The target is an HMA domain-containing protein from Lactobacillaceae: MLYVNTALMQDKIIDLLTNFDDANLTFKYVDKQGIKLRFETNATDLEAAAKKVKAAIKAQSWGSVLYFQVGVE

The starting antibody Fv, with its heavy (H:) and light (L:) chains each numbered sequentially, is: VH: QVQLVQSGSELKKPGASVKVSCKASGYTFTNSLMNWVRQAPGQGLEWMGWISTYDGEPTYAQGFTGRFVFSLDTSVSTAYLQISSLKAEDTAVYYCARLPLILDSSSNDYSGMAVWGQGTTVTVSS VL: DIQMTQSPSTLSASVGDRVTITCRASQSVEDSLAWYQQKPGKAPKLLIYKASTLDSGVPSRFSGSGSGTEFTLTISSLQPDDFATYYCQQLDNFVFTFGQGTKLEIK

Backbone model:
């Protein structure tokens, strides 16, 4: 399970991850608990997937200035 | 100018309640976490939690999930800390401090809290 | 929660000394670390954010270094205005833990 903690831009993060266009990597939104957005993924290396998610959010114009955390559980 | 101004000092008896205010000015109120920090006499800084000024959702540090309540009035750009059933060990200085959730050209980084209130001393004694 | 441990707890030094204060995190906080100065009766003042970036108006004798789990605050030549208590804080995970503080005293 991968999660993203954020107080803002939650819908944009859900849209970004559920439409994640990496040929080997997919995410399915599970639920939200306050600031925590939880996702299932087909990734075998969750820490590597978390780094890719962080980079993908940072690459967005709205994400480059956003306080957020990506983690694994 | 970015500023947090807190309400004045309070002298209370055990069992009473207190509500500390923290009025913000000089920035967009709704894009931040308002943190509350406690400092008992002669002690260090203790993070109590934050409230999101975007949606009013609070998060409390461990040990602050009972008698401590964070709230907002966005119409006056003000955050509140309420402490109920006051105990002598609640005697402390209480600070509010801003963490921005979105950086702009006038903001530092969210890797540090640049803006603090002046502190509110709450004294609880018989 | 991420534990933040400062050392030493108290440091005695003279004007002109080079002073180093250490902060250790129980897990990586990357560069999401701040240093604060606090004088009696005053709110904490941000000195350094993002581990090594000086806040505006902070004298250049202050510097920060480190990443991950180990961080240092250095004052290259101690001035009378620098006798205060110093705190680190991690801001990596929405749980913004402070170190216990280091009191810097005149010799």
């Amino acid at each position: 399970m991968l999660y993203v903690n954020t107080a803002l831009m939650q819908d944009k993060i859900i849209d970004l991850l559920t439409n994640f266009d990496d040929a080997n990597l997919t995410f399915k939104y599970v639920d939200k608990q306050g600031i925590k957005l939880r996702f299932e993924t087909n990734a075998t290396d969750l820490e590597a997937a978390a780094k890719k998610v962080k980079a993908a959010i940072k690459a967005q114009s709205w994400g480059s200035v956003l306080y957020f955390q990506v983690g694994v559980e | 100018q970015v500023q947090l101004v807190q309400s004045g000092s309070e002298l209370k008896k055990p069992g009473a309640s207190v509500k500390v205010s923290c009025k913000a000015s000089g920035y967009t109120f709704t894009n931040s976490l308002m943190n509350w920090v406690r400092q008992a006499p002669g002690q260090g800084l203790e993070w109590m939690g934050w409230i999101s000024t975007y949606d009013g959702e609070p998060t409390y540090a461990q040990g602050f999930t009972g008698r401590f309540v964070f709230s907002l009035d966005t119409s006056v750009s003000t955050a509140y800390l309420q402490i109920s059933s006051l105990k002598a060990e609640d005697t402390a200085v209480y600070y509010c401090a801003r963490l921005p959730l979105i950086l702009d050209s006038s903001s530092n980084d969210y890797s540090g809290m640049a803006v603090w209130g002046q502190g509110t001393t709450v004294t609880v004694s018989s | 929660d991420i534990q933040m441990t400062q050392s030493p707890s108290t440091l005695s030094a003279s004007v002109g000394d080079r002073v180093t204060i250490t902060c250790r995190a129980s897990q990586s906080v990357e560069d999401s670390l701040a240093w604060y100065q606090q004088k009696p009766g005053k709110a904490p003042k941000l000195l350094i954010y993002k581990a090594s970036t000086l806040d505006s108006g902070v004298p250049s004798r202050f510097s920060g270094s480190g990443s991950g789990t180990e961080f240092t605050l250095t004052i290259s030549s101690l001035q009378p205005d620098d006798f205060a208590t110093y705190y680190c804080q991690q801001l990596d995970n929405f749980v913004f833990t402070f170190g216990q503080g280091t009191k810097l005293e005149i010799k």

All structures and outcomes here come from computer prediction, and real binding may differ.

What does H:Y110M do to the starting design, the first parent? It is predicted to diminish binding. In CDR-H3, H:Tyr110 lies against target Leu66 and Tyr67 and hydrogen-bonds to the Leu66 backbone. Methionine reaches only Tyr67 and has no hydroxyl to donate that bond, which probably explains the loss.

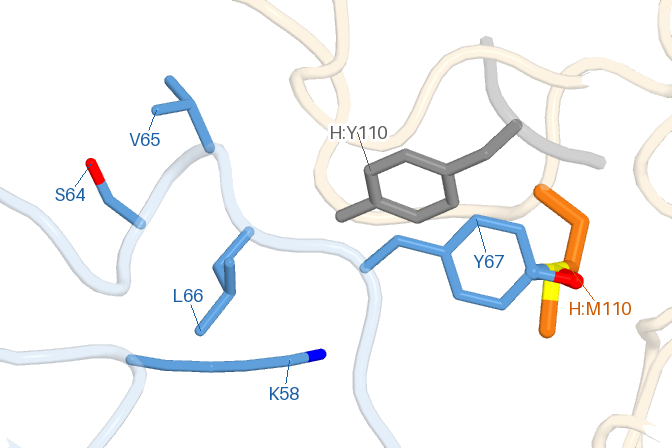
H:Y110M near target Leu66 and Tyr67, with the old side chain gray, the new one orange and the target blue. In every panel, a dashed line is a polar contact in that particular model; only those that persist from model to model count as bonds in the text.

How does H:L101I/H:I102H/L:F94D fare? Predicted affinity falls sharply, and the variant cannot be placed reliably on the target. In the parent, H:Leu101 and H:Ile102 cover target Ala7, Leu8 and Val65 to Tyr67, while L:Phe94 meets Asn5, Ile35, Tyr67 and Phe68. Polar side chains plausibly suit this greasy surface poorly, but no single change can be blamed.

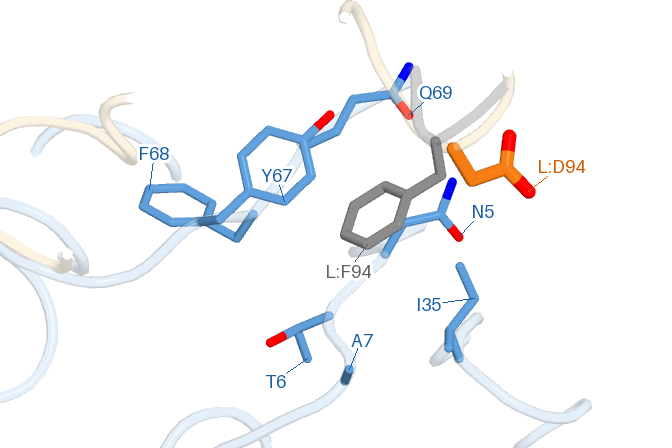
L:F94D, laid onto the parent's pose, near target Ile35, Tyr67 and Phe68.

What about L:L91Y, in CDR-L3? This variant is expected to be a weaker binder. The backbone of L:Leu91 hydrogen-bonds to target Tyr67. With tyrosine, that bond disappears, as does the contact between L:Phe96 and Tyr67, suggesting that the larger ring disturbs the fit.

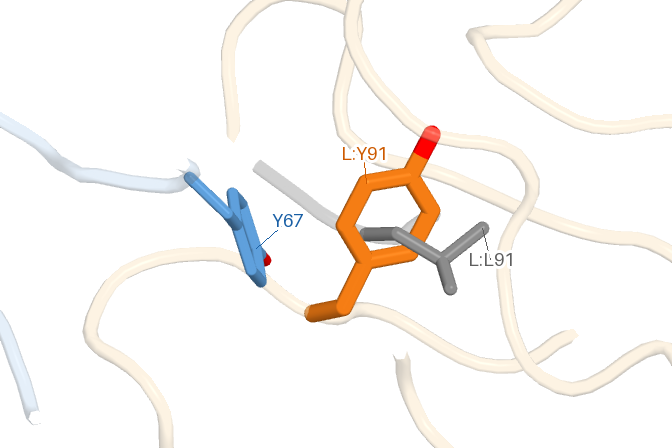
L:L91Y beside target Tyr67.

What follows from H:L33K/H:L101R/H:Y110I? The set is predicted to be very harmful, leaving no trustworthy model of the complex. It puts positive charges at H:33, which grazes target Ala7, and H:101, which contacts Ala7, Leu8 and Tyr67. It also removes the H:Tyr110 hydroxyl. Any of these could contribute.

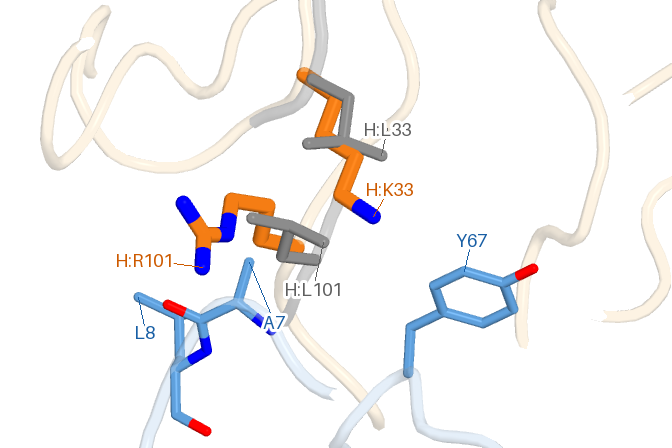
H:L101R and H:L33K, laid onto the parent's pose, near target Ala7, Leu8 and Tyr67.

How does L:N93L affect binding? Predicted affinity falls. L:Asn93 only brushes target Tyr67 and Gln69, and leucine keeps just a faint touch on Gln69. Elsewhere, the salt bridge from L:Glu30 to target Lys54 is lost, so the cost may be indirect.

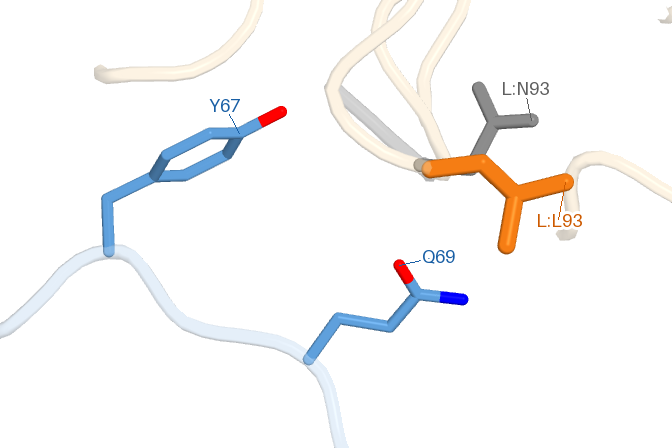
L:N93L near target Tyr67 and Gln69.

What happens with H:L101R/H:L103F/L:F94Y? It is predicted to diminish binding greatly, and the binding geometry becomes uncertain. In the parent, H:Leu101 and H:Leu103 form backbone-to-backbone hydrogen bonds with target Tyr67 and Val65, respectively. Larger side chains might upset that pairing, though the hydroxyl added at L:94 could also matter.

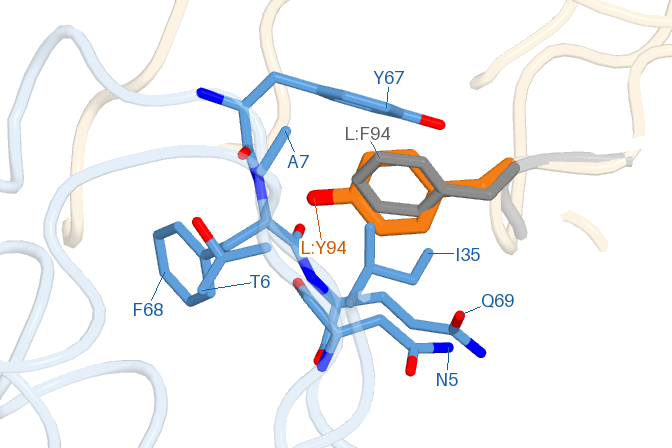
L:F94Y, laid onto the parent's pose, near target Ala7, Ile35, Tyr67 and Phe68.

Where does H:Y54V/H:L101I/L:E30S lead? A much weaker binder is expected, with no dependable placement on the target. H:Tyr54 and H:Leu101, both against target Leu8, become beta-branched residues, and serine cannot replace the L:Glu30 salt bridge to target Lys54. Their separate effects are unknown.

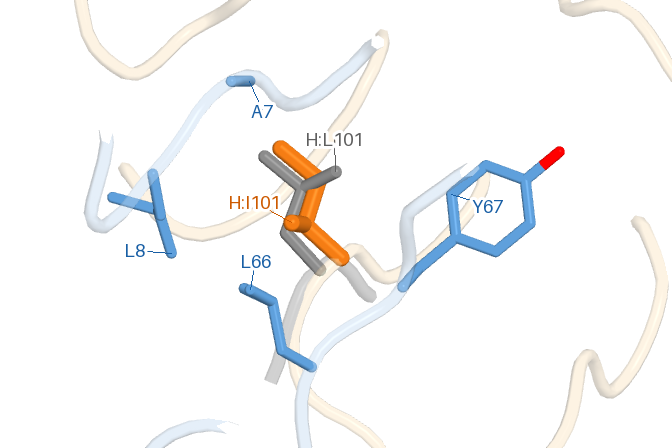
H:L101I near target Ala7, Leu8 and Tyr67.

What is the effect of L:D92Y? It is predicted to boost binding. L:Asp92 in CDR-L3 hardly reaches target Tyr67 and Gln69, whereas tyrosine rests against Gln69. The broad ring probably adds useful contact with this strand. This variant becomes the parent.

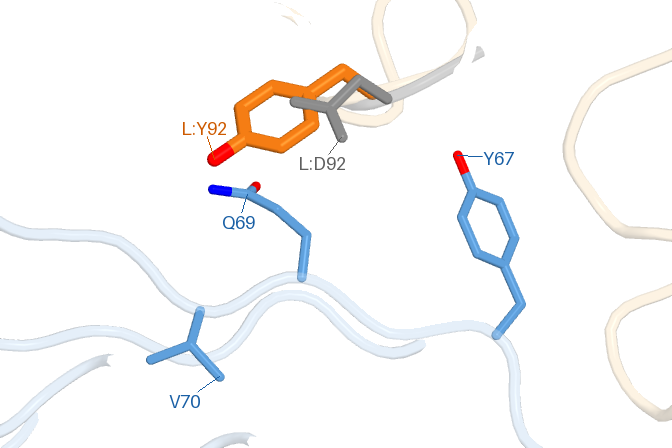
L:D92Y near target Tyr67, Gln69 and Val70.

How does the new parent respond to H:L101P/H:L103V/H:Y110W? Predicted affinity drops steeply, and no reliable complex emerges. All three positions hydrogen-bond to the target backbone between Val65 and Tyr67. Proline has no amide hydrogen and tryptophan no hydroxyl, so that network may suffer, but the changes cannot be separated.

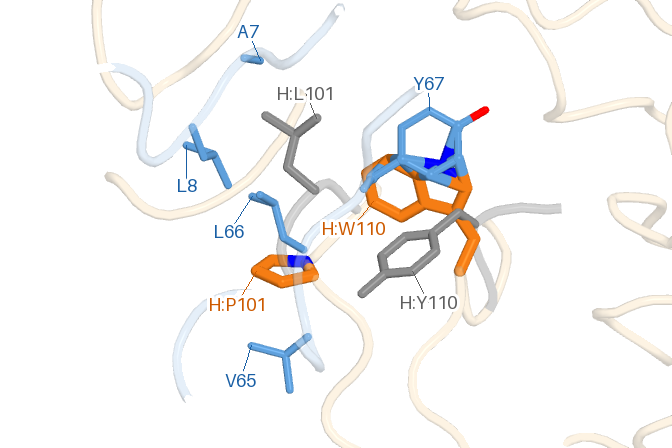
H:L101P and H:Y110W near target Leu8, Leu66 and Tyr67.

What does H:S52R do in CDR-H2? It is predicted to be very harmful. Serine only skims target Ala7, while arginine presses against it and hydrogen-bonds to its backbone. These added contacts do not explain the result, although a bulky charged group may be costly so near a nonpolar patch.

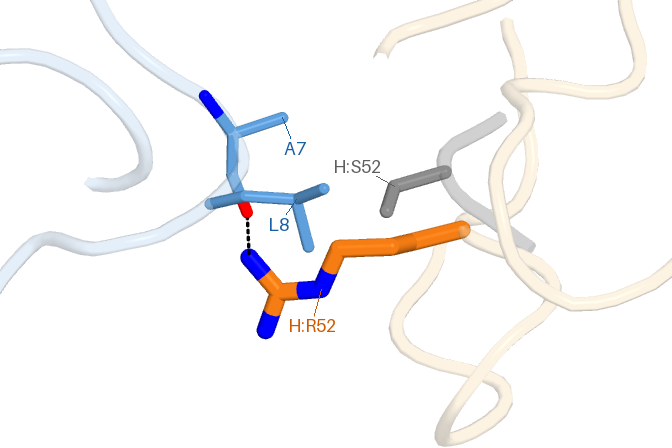
H:S52R near target Ala7 and Leu8.

What about L:F96W, in CDR-L3? A stronger binder is expected. Both rings sit against target Tyr67, and the larger indole may fill the space better, even though H:Tyr110 loses its own contact with Tyr67. The change is carried forward.

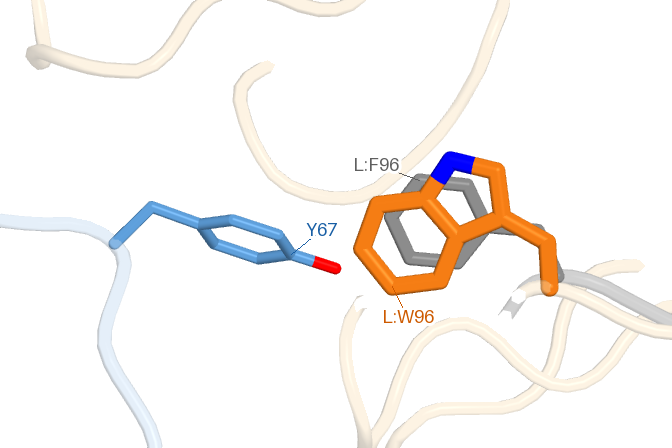
L:F96W beside target Tyr67.

What happens when the same position undergoes L:W96L? Predicted affinity falls a long way. Tryptophan leans on target Tyr67, but leucine scarcely reaches it, probably leaving a gap in this parent.

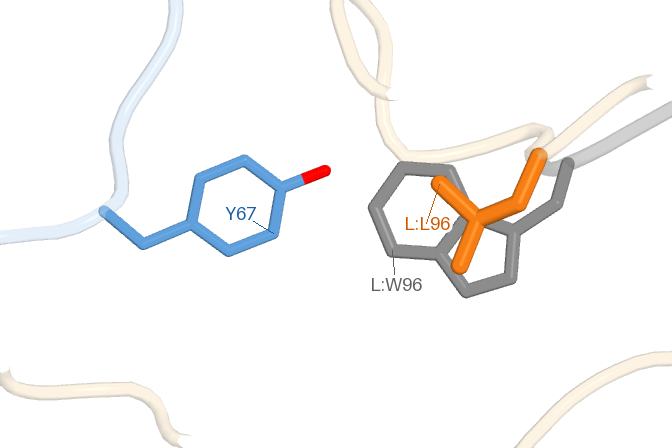
L:W96L beside target Tyr67.

How does L:D55Q fare? It is predicted to be harmless but no improvement, so the parent stays. Neither residue at this CDR-L2 position makes a lasting target contact, which fits the indifference to losing a charge.

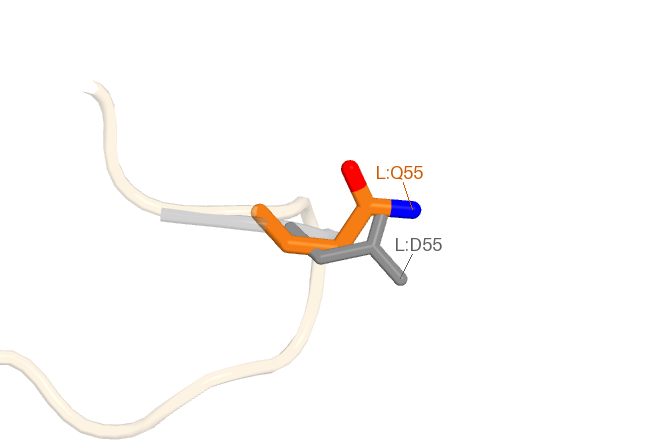
L:D55Q, with no target residue close enough to be drawn.

What comes of H:S111L, in CDR-H3? It is predicted to diminish binding. Serine makes only glancing contact with target Tyr67, while leucine nestles against it. The contacts alone do not account for the decline.

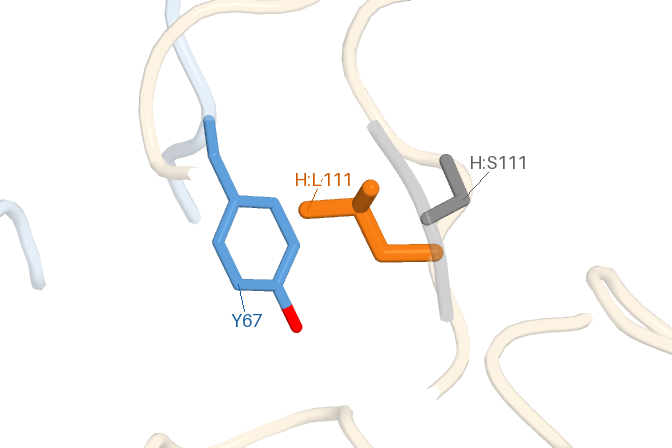
H:S111L beside target Tyr67.

And what of H:P58T/H:S111L/L:W96L? The combination is predicted to be helpful and becomes the parent. H:Leu111 meets target Tyr67 as L:Leu96 draws back from it, and L:Phe94 gains a backbone hydrogen bond to Tyr67 while losing contact with target Gln69. Neither proline nor threonine at H:58 steadily touches the target.

Each leucine was unfavorable alone. Perhaps shrinking L:96 makes room for H:Leu111, which in turn fills the gap. However, H:P58T is never tested separately, so the credit belongs to the set.

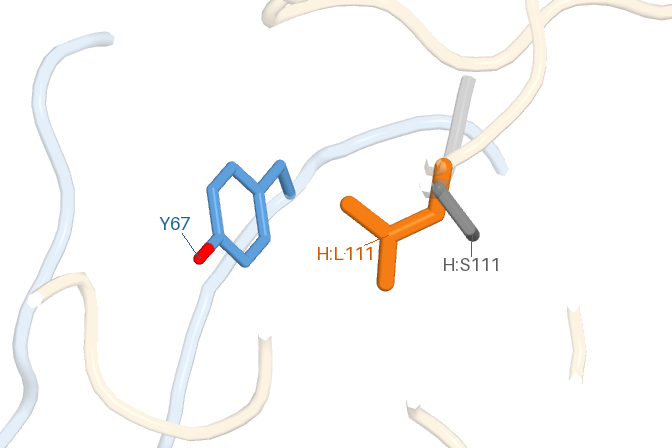
H:S111L, from the combined variant, beside target Tyr67.

What is the effect of H:Y54I? Predicted affinity is essentially unchanged, and the parent keeps tyrosine. Both side chains touch target Leu8, suggesting that nonpolar contact at this CDR-H2 site does not require a ring.

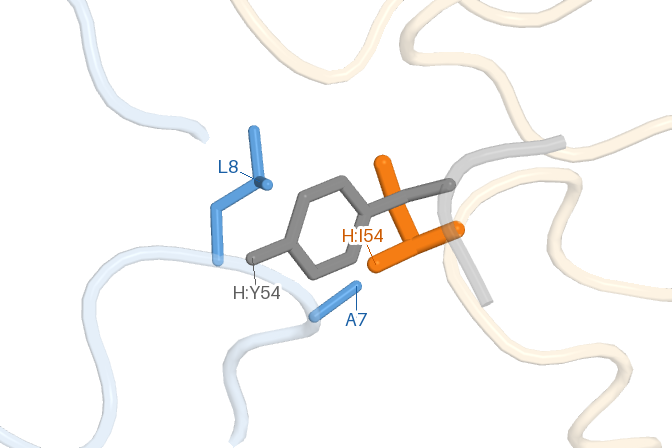
H:Y54I near target Ala7 and Leu8.

What does L:F94Y do by itself? It is expected to give a far weaker binder. Tyrosine keeps the contacts with target Asn5, Thr6, Ile35 and Tyr67 and adds hydrogen bonds to the Ala7 and Tyr67 backbone, but loses Phe68. The hydroxyl may displace the ring from a snug site, costing more than the new bonds return.

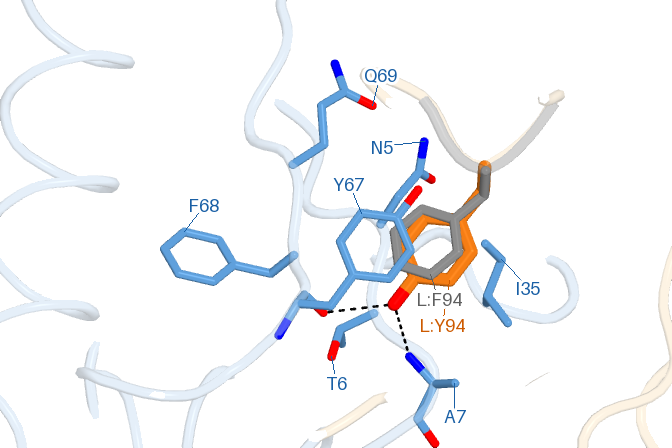
L:F94Y near target Ala7, Ile35, Tyr67 and Phe68.

The best design overall carries H:P58T/H:S111L/L:D92Y/L:F96L. It is predicted to bind far more strongly than the start, with a confidently modelled interface: VH: QVQLVQSGSELKKPGASVKVSCKASGYTFTNSLMNWVRQAPGQGLEWMGWISTYDGETTYAQGFTGRFVFSLDTSVSTAYLQISSLKAEDTAVYYCARLPLILDSSSNDYLGMAVWGQGTTVTVSS VL: DIQMTQSPSTLSASVGDRVTITCRASQSVEDSLAWYQQKPGKAPKLLIYKASTLDSGVPSRFSGSGSGTEFTLTISSLQPDDFATYYCQQLYNFVLTFGQGTKLEIK

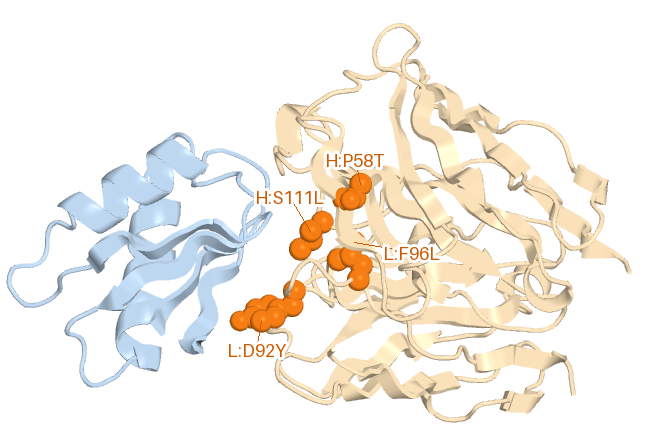
The final complex, with the target pale blue, the binder pale orange and side chains that differ from the start as orange spheres.

The predictions favor a mostly nonpolar binder surface centered on target Tyr67. H:Leu99, H:Leu103, H:Leu111 and L:Phe94 surround that residue, and the backbones of H:Leu101, L:Leu91 and L:Phe94 hydrogen-bond to it. H:Leu103 also pairs with the target Val65 backbone. Target Leu8 suits hydrophobic partners: H:Leu101, H:Ile102 and either tyrosine or isoleucine at H:54. Around these, H:Trp50 covers target Ile35, L:Tyr92 covers Gln69, and L:Glu30 supplies a negative charge for Lys54.

The predictions also favor keeping phenylalanine at L:94, tyrosine at H:110 and asparagine at L:93, and choosing L:96 and H:111 together: tryptophan with serine, or two leucines alongside H:Thr58. They disfavor tyrosine at L:91 and arginine at H:52. Every variant that replaces H:Leu101 fares very poorly, though always with other changes present. An extra contact or hydrogen bond is not enough by itself to raise predicted affinity.